The surface this binder covers is mostly helical and rich in acidic side chains, with a few greasy patches and an exposed tryptophan between them. It belongs to a cyclic AMP receptor-like protein from Syntrophus, and the sequence shown may be a single domain of it. The binder is a nanobody, a single antibody domain that makes contact through three loops, CDR1, CDR2 and CDR3. Nothing here was tested at the bench: the structures and every effect on binding are a model's predictions.

Target sequence: MLNVNRSEGMIPAVSSLEERAELLERSQWMPELSWRQVENLARYLQGARTVRGGTMIHEGSREAFMCILAEGRVHIIKEDVEGREKLLSVITRGQTFGEMSLFDGEPRSASVKAAEDTTVLVLTRANLHRLMEEAPILGAKILYKLGRLMSQRLRMTSGKLVDHL

Starting nanobody sequence: QVQLQESGGGLVQAGGSLRLSCTTSGLTSSLRTVSWFRQAPGEEREFVGAIYLAAGATDYADSVKGRFTISRDNAKNTFYLQMNSLKTEDTAVYYCAARGRRGGNIPENYDYWGQGTQVTVSS

Positions are counted straight along each chain, not by an antibody numbering scheme.

On the target, the helical part of the site includes Glu18, Glu19, Ala21, Glu22, Leu23, Glu25, Arg26, Trp35, Val38 and Glu39, and a loop adds Arg93. In the starting nanobody, CDR2 lies over the first helical stretch. Tyr52 packs against the target's Glu22, Glu25 and Arg26, Ala54 and Ala55 bond to Glu22 through their backbones, and Asp59 forms salt bridges with Arg26 and Arg93. In CDR3, Arg99 and Arg102 both pair with the target's Glu25, and Arg102 also reaches Trp35 and Val38. Arg32, in CDR1, rests on Trp35.

Each candidate below is compared with the working design, the best one so far.

## Candidate 1: Ala55Leu

The first mutation, Ala55Leu in CDR2, makes computed binding go up by a large margin, and it becomes the working design. Ala55 is small and packs only on the target's Glu19, while its backbone bonds to Glu22. Leu55 keeps that backbone bond and packs on Glu19, Glu22 and Leu23. Nearby, the backbones of Leu53 and Thr58 gain hydrogen bonds to the target's Glu22 and Arg26. The likely reason is size: a larger nonpolar side chain covers more of the helix, including greasy Leu23.

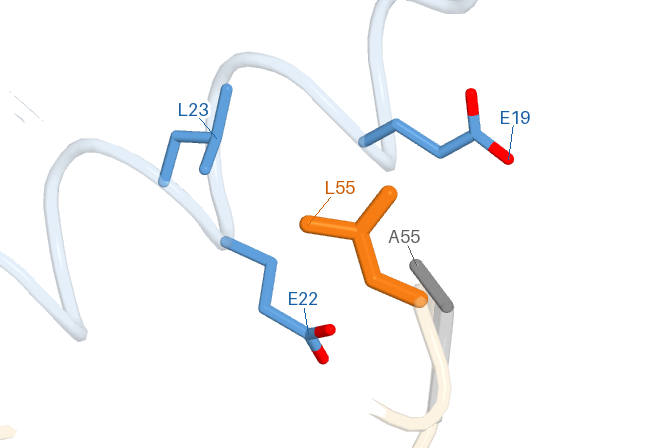
Ala55Leu beside the target's Glu19, Glu22 and Leu23, with the old side chain in gray, the new one in orange and the target's residues in blue. Dashes in these pictures mark polar contacts in a single prediction; only those that persist from model to model count as bonds in the text.

## Candidate 2: Leu55Val + Arg102Tyr

Leu55Val in CDR2 and Arg102Tyr in CDR3 together leave the modelled interaction about level, so the working design stays as it is. Val55 still packs on the target's Glu19 and Leu23 and keeps its backbone bond to Glu22, but no longer packs on Glu22.

Arg102 changes more. In the working design it has a salt bridge with Glu25, and its side chain hydrogen-bonds to the backbone of the target's Leu24, Met30 and Leu33. Tyr102 gives up all of these and packs on Ala21, Glu22, Glu25, Trp35, Val38 and Glu39. Arg32 leaves Trp35 and pairs with Glu18. One set of contacts seems to pay for the other: tyrosine loses the charge but brings a broad aromatic ring.

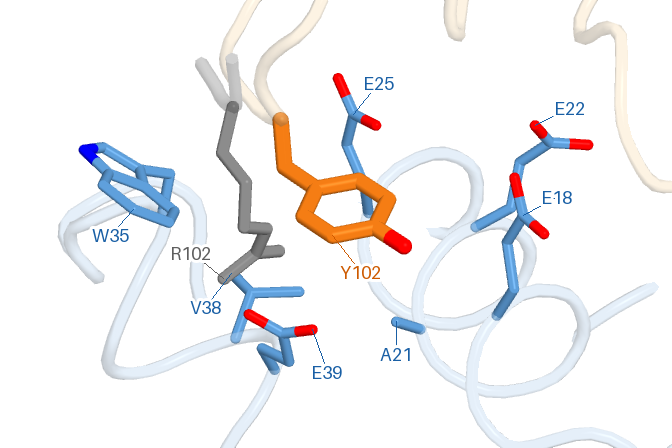
Arg102Tyr among the target's Glu18, Ala21, Glu22, Glu25, Trp35, Val38 and Glu39, in the candidate that also carries Leu55Val.

## Candidate 3: Arg102Tyr

Arg102Tyr on its own is predicted to impair binding, and the working design is kept. The exchange looks much as before: the salt bridge to the target's Glu25 and the bonds to its backbone disappear, and Tyr102 packs on Ala21, Glu25, Trp35, Val38 and Glu39. Arg32 again moves from Trp35 to Glu18, and Arg101 now packs on Trp35. Losing a positive charge above an acidic patch probably costs more than the ring returns here. Since the previous pair held level, Val55 may partly offset that cost.

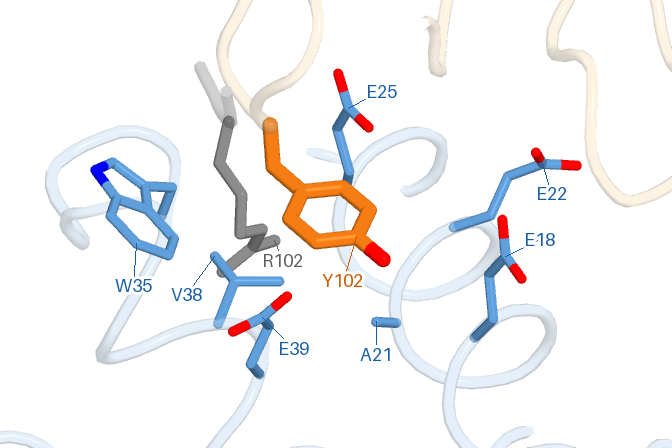
Arg102Tyr alone, with the target's Glu18, Ala21, Glu22, Glu25, Trp35, Val38 and Glu39.

## Candidate 4: Tyr52Lys

With Tyr52Lys in CDR2, computed binding goes down steeply, and the mutation is dropped. In the working design, Tyr52 packs on the target's Glu22 and Arg26. For the lysine version the model finds no placement it trusts, so there are no new contacts to read. Lysine could in principle attract Glu22, but it has no aromatic ring to lay across these two residues, which may be what is missed.

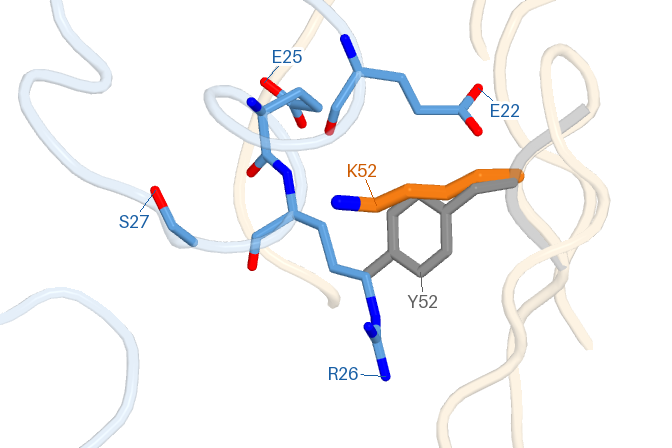
Tyr52Lys laid onto the earlier pose, near the target's Glu22, Glu25, Arg26 and Ser27.

## Candidate 5: Tyr52Val

Tyr52Val, at the same position, also makes the modelled interaction much weaker, so Tyr52 remains. The packing on the target's Glu22 and Arg26 is again what is at stake, and again the predicted complex is too uncertain to show what replaces it. Valine is uncharged, so lysine's charge cannot be the whole story. What both replacements lack is the large aromatic side chain.

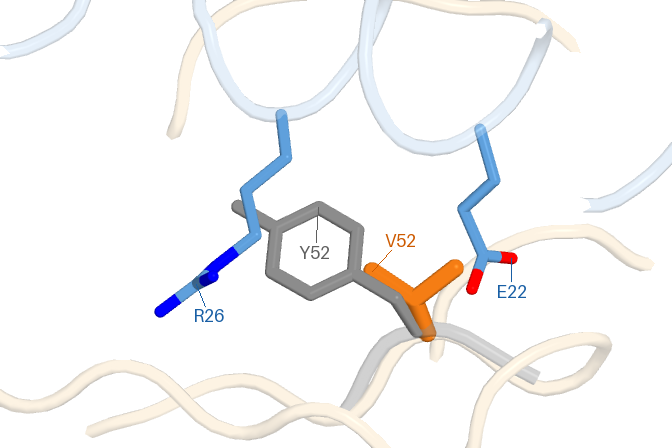
Tyr52Val laid onto the earlier pose, near the target's Glu22 and Arg26.

## Candidate 6: Gly100Pro + Gly103Leu

Two CDR3 glycines change together, Gly100Pro and Gly103Leu, and the pair is predicted to impair binding severely. The working design is unchanged. In it, the backbone of Gly100 bonds to the target's Trp35 and that of Gly103 to Glu25. The model gives no dependable arrangement for the double mutant. Leucine's greasy side chain may sit poorly beside charged Glu25, but nothing here separates its effect from proline's.

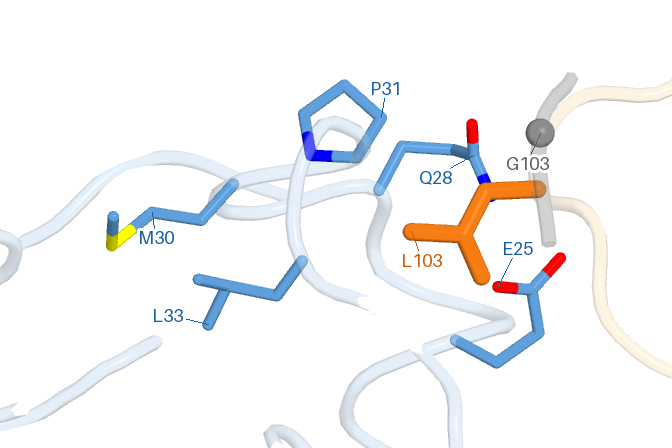
Gly103Leu laid onto the earlier pose, near the target's Glu25, Gln28, Met30, Pro31 and Leu33.

## Candidate 7: Leu53Arg + Asp59Ala

Leu53Arg and Asp59Ala, both in CDR2, send computed binding down sharply, and neither is carried forward. Leu53 offers a backbone bond to the target's Glu22, while Asp59 holds salt bridges with Arg26 and Arg93. Alanine has no charge with which to keep those bridges, a plausible part of the loss. The share due to Arg53 is unknown, and the modelled pose is too unsure to help.

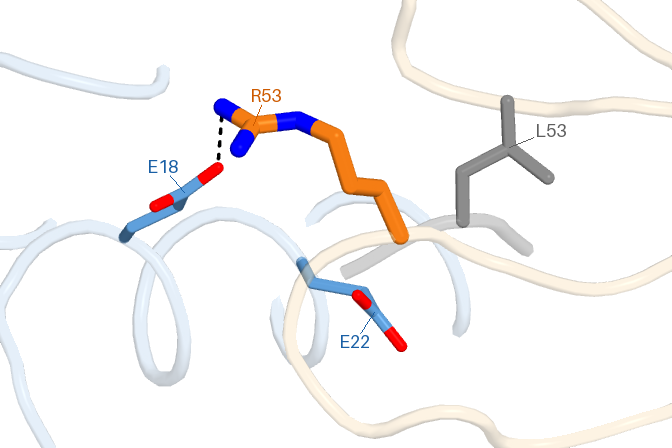
Leu53Arg near the target's Glu18 and Glu22.

## Candidate 8: Thr58Trp

Thr58Trp, a single mutation in CDR2, makes the modelled interaction far weaker, and Thr58 stays. Its known contribution is a backbone hydrogen bond to the target's Arg26. Any side chain might keep such a bond in principle, so the trouble may be tryptophan's sheer size. That remains a guess, because the model does not settle on a reliable position for the complex.

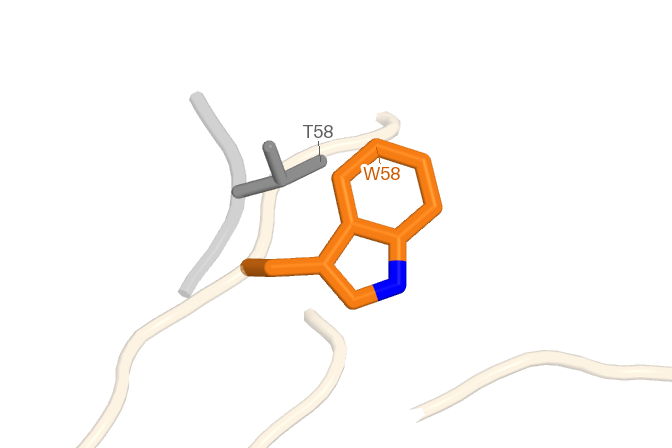
Thr58Trp, with no target residue close enough to be drawn.

## Candidate 9: Leu55Tyr + Gly100Leu

Leu55Tyr in CDR2 and Gly100Leu in CDR3 are together predicted to impair binding badly, leaving the working design in place. Leu55 packs on the target's Glu19, Glu22 and Leu23 and bonds to Glu22 through its backbone; the backbone of Gly100 bonds to Trp35. No trustworthy contacts emerge for either replacement. Tyrosine is bulkier and more polar than leucine, which may suit the spot by Leu23 less well, though Leu100 could be equally responsible.

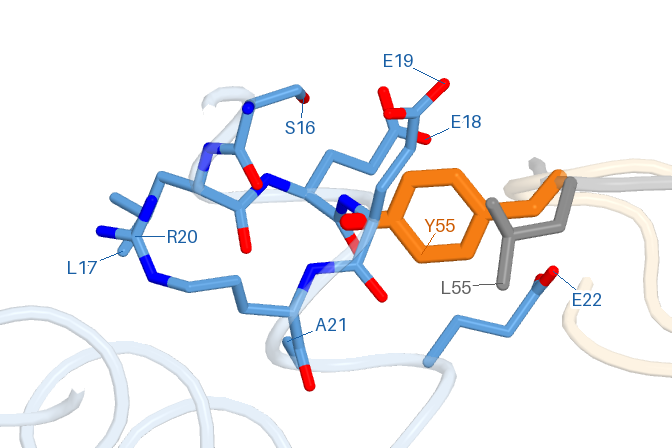
Leu55Tyr laid onto the earlier pose, near the target's Ser16 to Glu22.

## Candidate 10: Arg32Val + Tyr52Gln

For Arg32Val in CDR1 with Tyr52Gln in CDR2, computed binding goes down by a large amount, and the working design carries on. There, Arg32 packs on the target's Trp35 and has a salt bridge with Glu39, while Tyr52 covers Glu22 and Arg26. Valine cannot form a salt bridge and glutamine has no ring, so either loss could matter. The pair does not say which weighs more, and its predicted pose is unreliable.

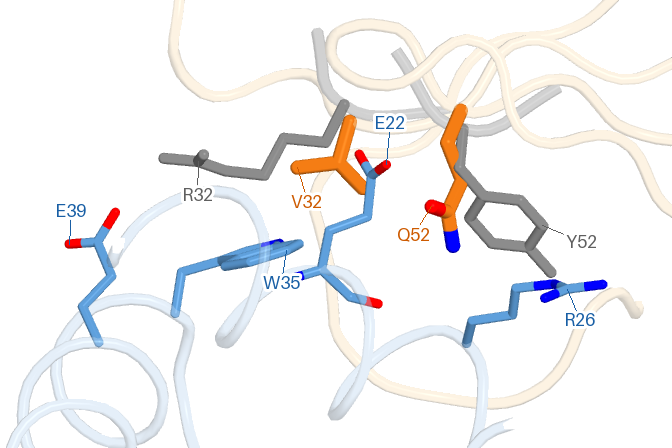
Arg32Val and Tyr52Gln laid onto the earlier pose, near the target's Glu22, Arg26, Trp35 and Glu39.

## Candidate 11: Leu53Arg + Asp59Glu

Leu53Arg returns, now beside Asp59Glu, and the modelled interaction again becomes much weaker. The working design keeps Leu53 and Asp59. Glutamate has the same negative charge as aspartate, so it could in principle still pair with the target's Arg26 and Arg93. Keeping the charge is evidently not enough here. Arg53 is common to both failed pairs and is a natural suspect, but glutamate's extra length may also matter, and the model offers no firm pose to decide it.

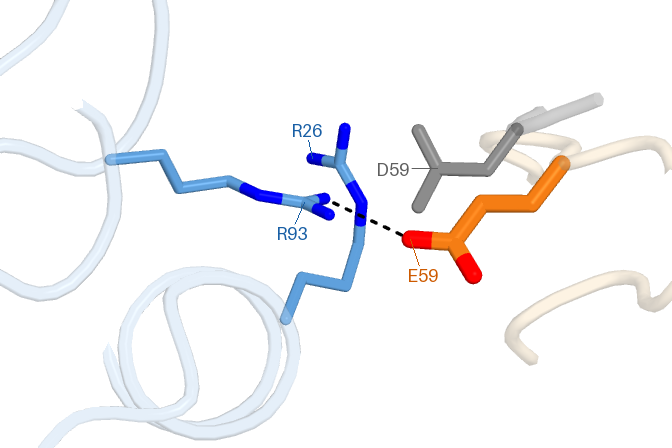
Asp59Glu near the target's Arg26 and Arg93.

## Candidate 12: Leu53Phe + Gly103Ser

Leu53Phe in CDR2 and Gly103Ser in CDR3 are predicted to impair binding, plainly but not drastically, and are left behind. Phe53 keeps the backbone bond to the target's Glu22. Ser103 packs on Glu25 but loses the backbone bond that Gly103 makes there. Other losses follow: Arg32 no longer pairs with Glu39, and Arg102 gives up both its packing and its salt bridge with Glu25. The missing charge pairs probably explain much of the decline, whichever mutation causes them.

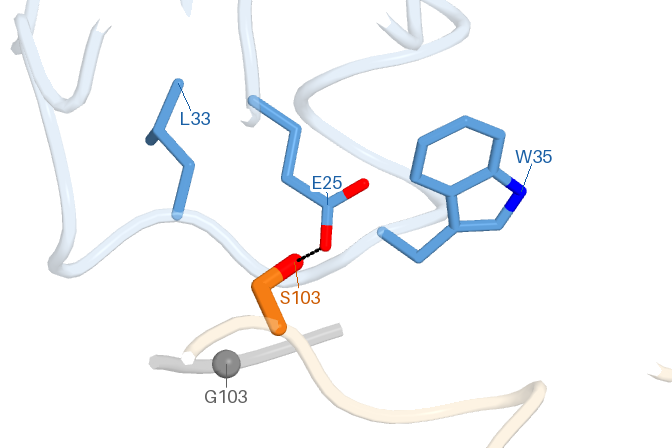
Gly103Ser near the target's Glu25, Leu33 and Trp35.

## Candidate 13: Arg32Lys + Gly56Ile

With Arg32Lys in CDR1 and Gly56Ile in CDR2, computed binding drops heavily, so both original residues stay. Arg32 packs on the target's Trp35 and pairs with Glu39; Gly56 has only marginal contact with Glu22. Lysine preserves the positive charge, so lost charge is an unlikely explanation. Isoleucine adds bulk where there was none, which may be the problem, but the two are not tested apart and the pose is not dependable.

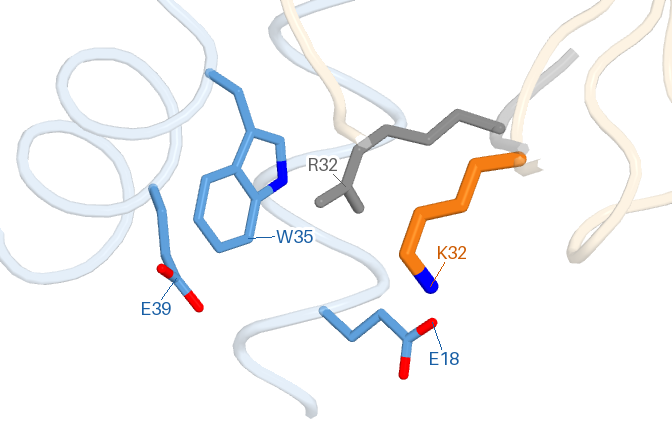
Arg32Lys near the target's Glu18, Trp35 and Glu39.

## Candidate 14: Arg32Val + Gly100Arg

Arg32Val, this time with Gly100Arg in CDR3, is also predicted to impair binding strongly, and the working design holds. Valine gives up the charge that pairs with the target's Glu39. At position 100, a long charged side chain replaces a glycine whose backbone bonds to Trp35. The missing charge at position 32 may contribute, as it may have beside Tyr52Gln, but Arg32Val has never been tried alone. Once more, the model is unsure where the binder sits.

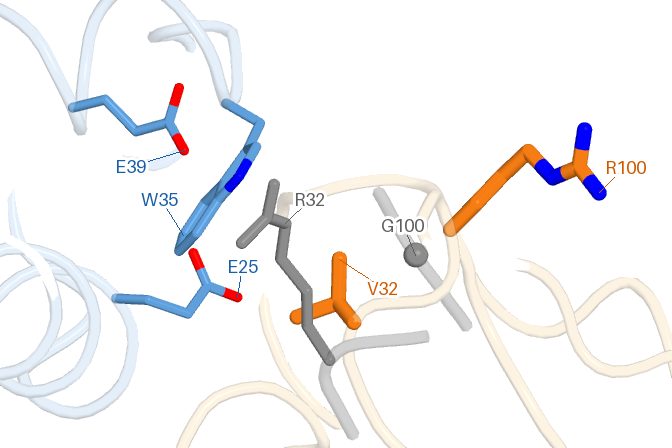
Arg32Val and Gly100Arg near the target's Glu25, Trp35 and Glu39.

## Candidate 15: Tyr52Trp + Ala54Tyr

Tyr52Trp and Ala54Tyr, both in CDR2, make the modelled interaction weaker, though not disastrously, and they are set aside. Trp52 still packs on the target's Glu22 and Arg26, as another large aromatic residue might. Tyr54 keeps the backbone bond to Glu22 and the packing on Glu18, but no longer packs on Glu22, and the backbone bond from Thr58 to Arg26 is lost. Tyrosine's bulk in place of small Ala54 may disturb this close fit, although Trp52 could share the blame.

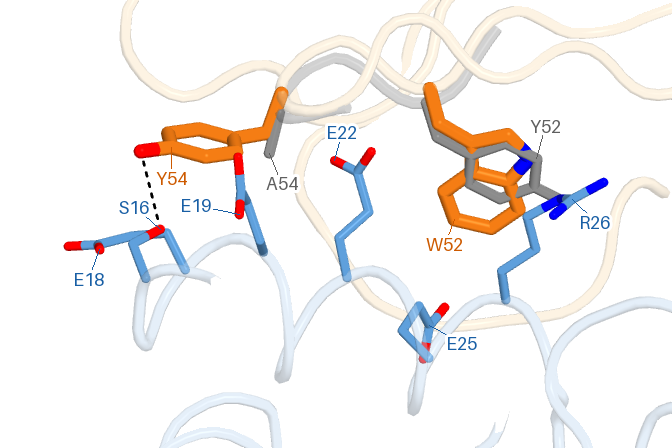
Tyr52Trp and Ala54Tyr near the target's Ser16, Glu18, Glu19, Glu22, Glu25 and Arg26.

## Candidate 16: Arg102Tyr + Gly103Asn

Arg102Tyr comes back with a new neighbor, Gly103Asn, and the pair is predicted to improve binding. It becomes the working design. Tyr102 again trades the salt bridge and backbone bonds of Arg102 for packing, now on the target's Ala21, Glu22, Glu25, Val38 and Glu39. Arg32 leaves Trp35 and Glu39 to pack on and pair with Glu18.

Arg102Tyr alone weakened the prediction, so Asn103 appears to make the difference. The contacts do not show how: Asn103 only grazes Glu25 and Trp35, and the backbone bond from Gly103 to Glu25 is gone.

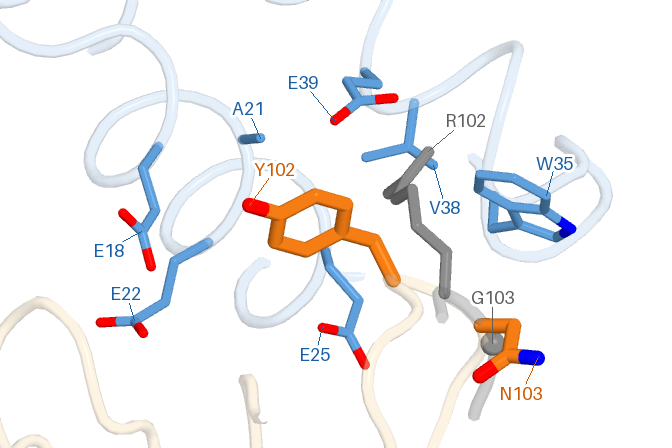
Arg102Tyr and Gly103Asn among the target's Glu18, Ala21, Glu22, Glu25, Trp35, Val38 and Glu39.

## Candidate 17: Leu55Val + Gly100Pro

Leu55Val in CDR2 and Gly100Pro in CDR3 make computed binding go up again, and this pair is carried forward. Val55 matches what Leu55 does in the current working design: it packs on the target's Glu19 and Leu23 and bonds to Glu22 through its backbone. Position 100 has no steady contact with the target either before or after. Arg32 even loses its packing on Glu18. The contacts therefore leave the gain unexplained, and it belongs to the pair rather than to either mutation.

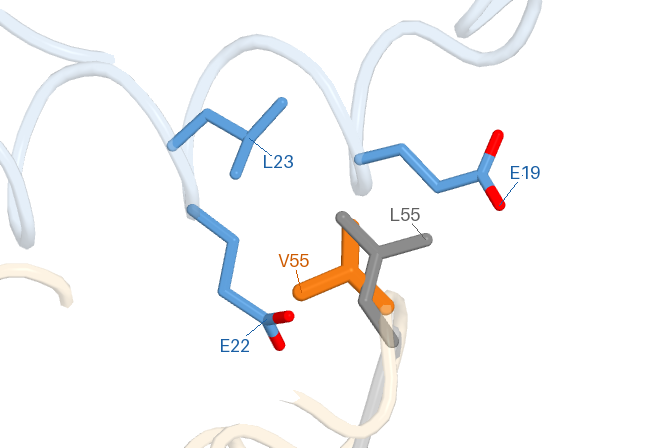
Leu55Val near the target's Glu19, Glu22 and Leu23.

## Candidate 18: Leu31Ile + Gly104Arg

Leu31Ile in CDR1 and Gly104Arg in CDR3 together are predicted to impair binding greatly, so the working design does not change. Position 31 has no steady contact with the target in either version. At 104, the glycine's backbone bond to Glu25 is lost, and Arg104 merely brushes Glu25, Gln28 and Pro31. Tyr102 also stops packing on Val38. Arginine's size may upset the fit of this loop, yet the visible losses look small for so large a drop.

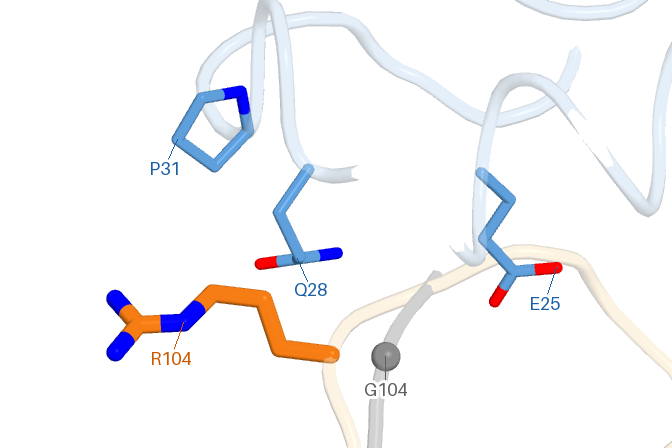
Gly104Arg near the target's Glu25, Gln28 and Pro31.

## The best design overall

The best design is the one reached with Leu55Val + Gly100Pro. Relative to the starting nanobody it carries Ala55Val, Gly100Pro, Arg102Tyr and Gly103Asn, and its computed binding is far stronger.

Final nanobody sequence: QVQLQESGGGLVQAGGSLRLSCTTSGLTSSLRTVSWFRQAPGEEREFVGAIYLAVGATDYADSVKGRFTISRDNAKNTFYLQMNSLKTEDTAVYYCAARPRYNGNIPENYDYWGQGTQVTVSS

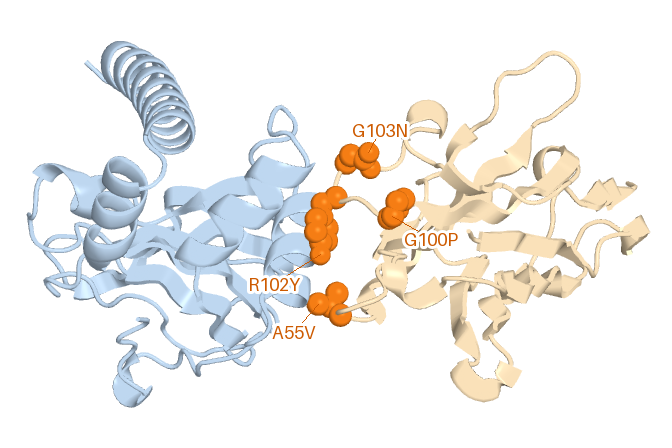
The whole final complex, with the target in pale blue, the nanobody in pale orange and the side chains that differ from the start as orange spheres.

## What this target wants from a binder

The predictions favor a CDR2 that lies close against the target's Glu18 to Arg26 stretch. Position 55 wants a medium-sized nonpolar side chain, leucine or valine, against Glu19 and Leu23; alanine does less, and tyrosine fared badly in a pair. Position 52 wants a large aromatic residue over Glu22 and Arg26. Tyrosine is the safest choice, since lysine and valine each fail alone. Asp59 is worth keeping for its salt bridges with Arg26 and Arg93, though its replacements were tried only alongside Leu53Arg. Small Ala54 and Thr58 look best left alone, and tryptophan at 58 is to be avoided.

In CDR1, Arg32 suits the acidic surface and can pair with Glu39 or Glu18. Every pair that replaced it did poorly, but none isolates its role.

In CDR3, position 102 depends on its surroundings. Arginine serves well beside Gly103, while tyrosine is favored once Asn103 is present, packing broadly from Ala21 to Glu39. Arg99 pairs with Glu25 and Arg101 packs on Trp35 in the final model, although neither was varied. Position 100 accepts proline in the final setting; leucine and arginine there appeared only in failing pairs. Gly104 is best kept for its backbone bond to Glu25, with the caution that Gly104Arg was tested only together with Leu31Ile.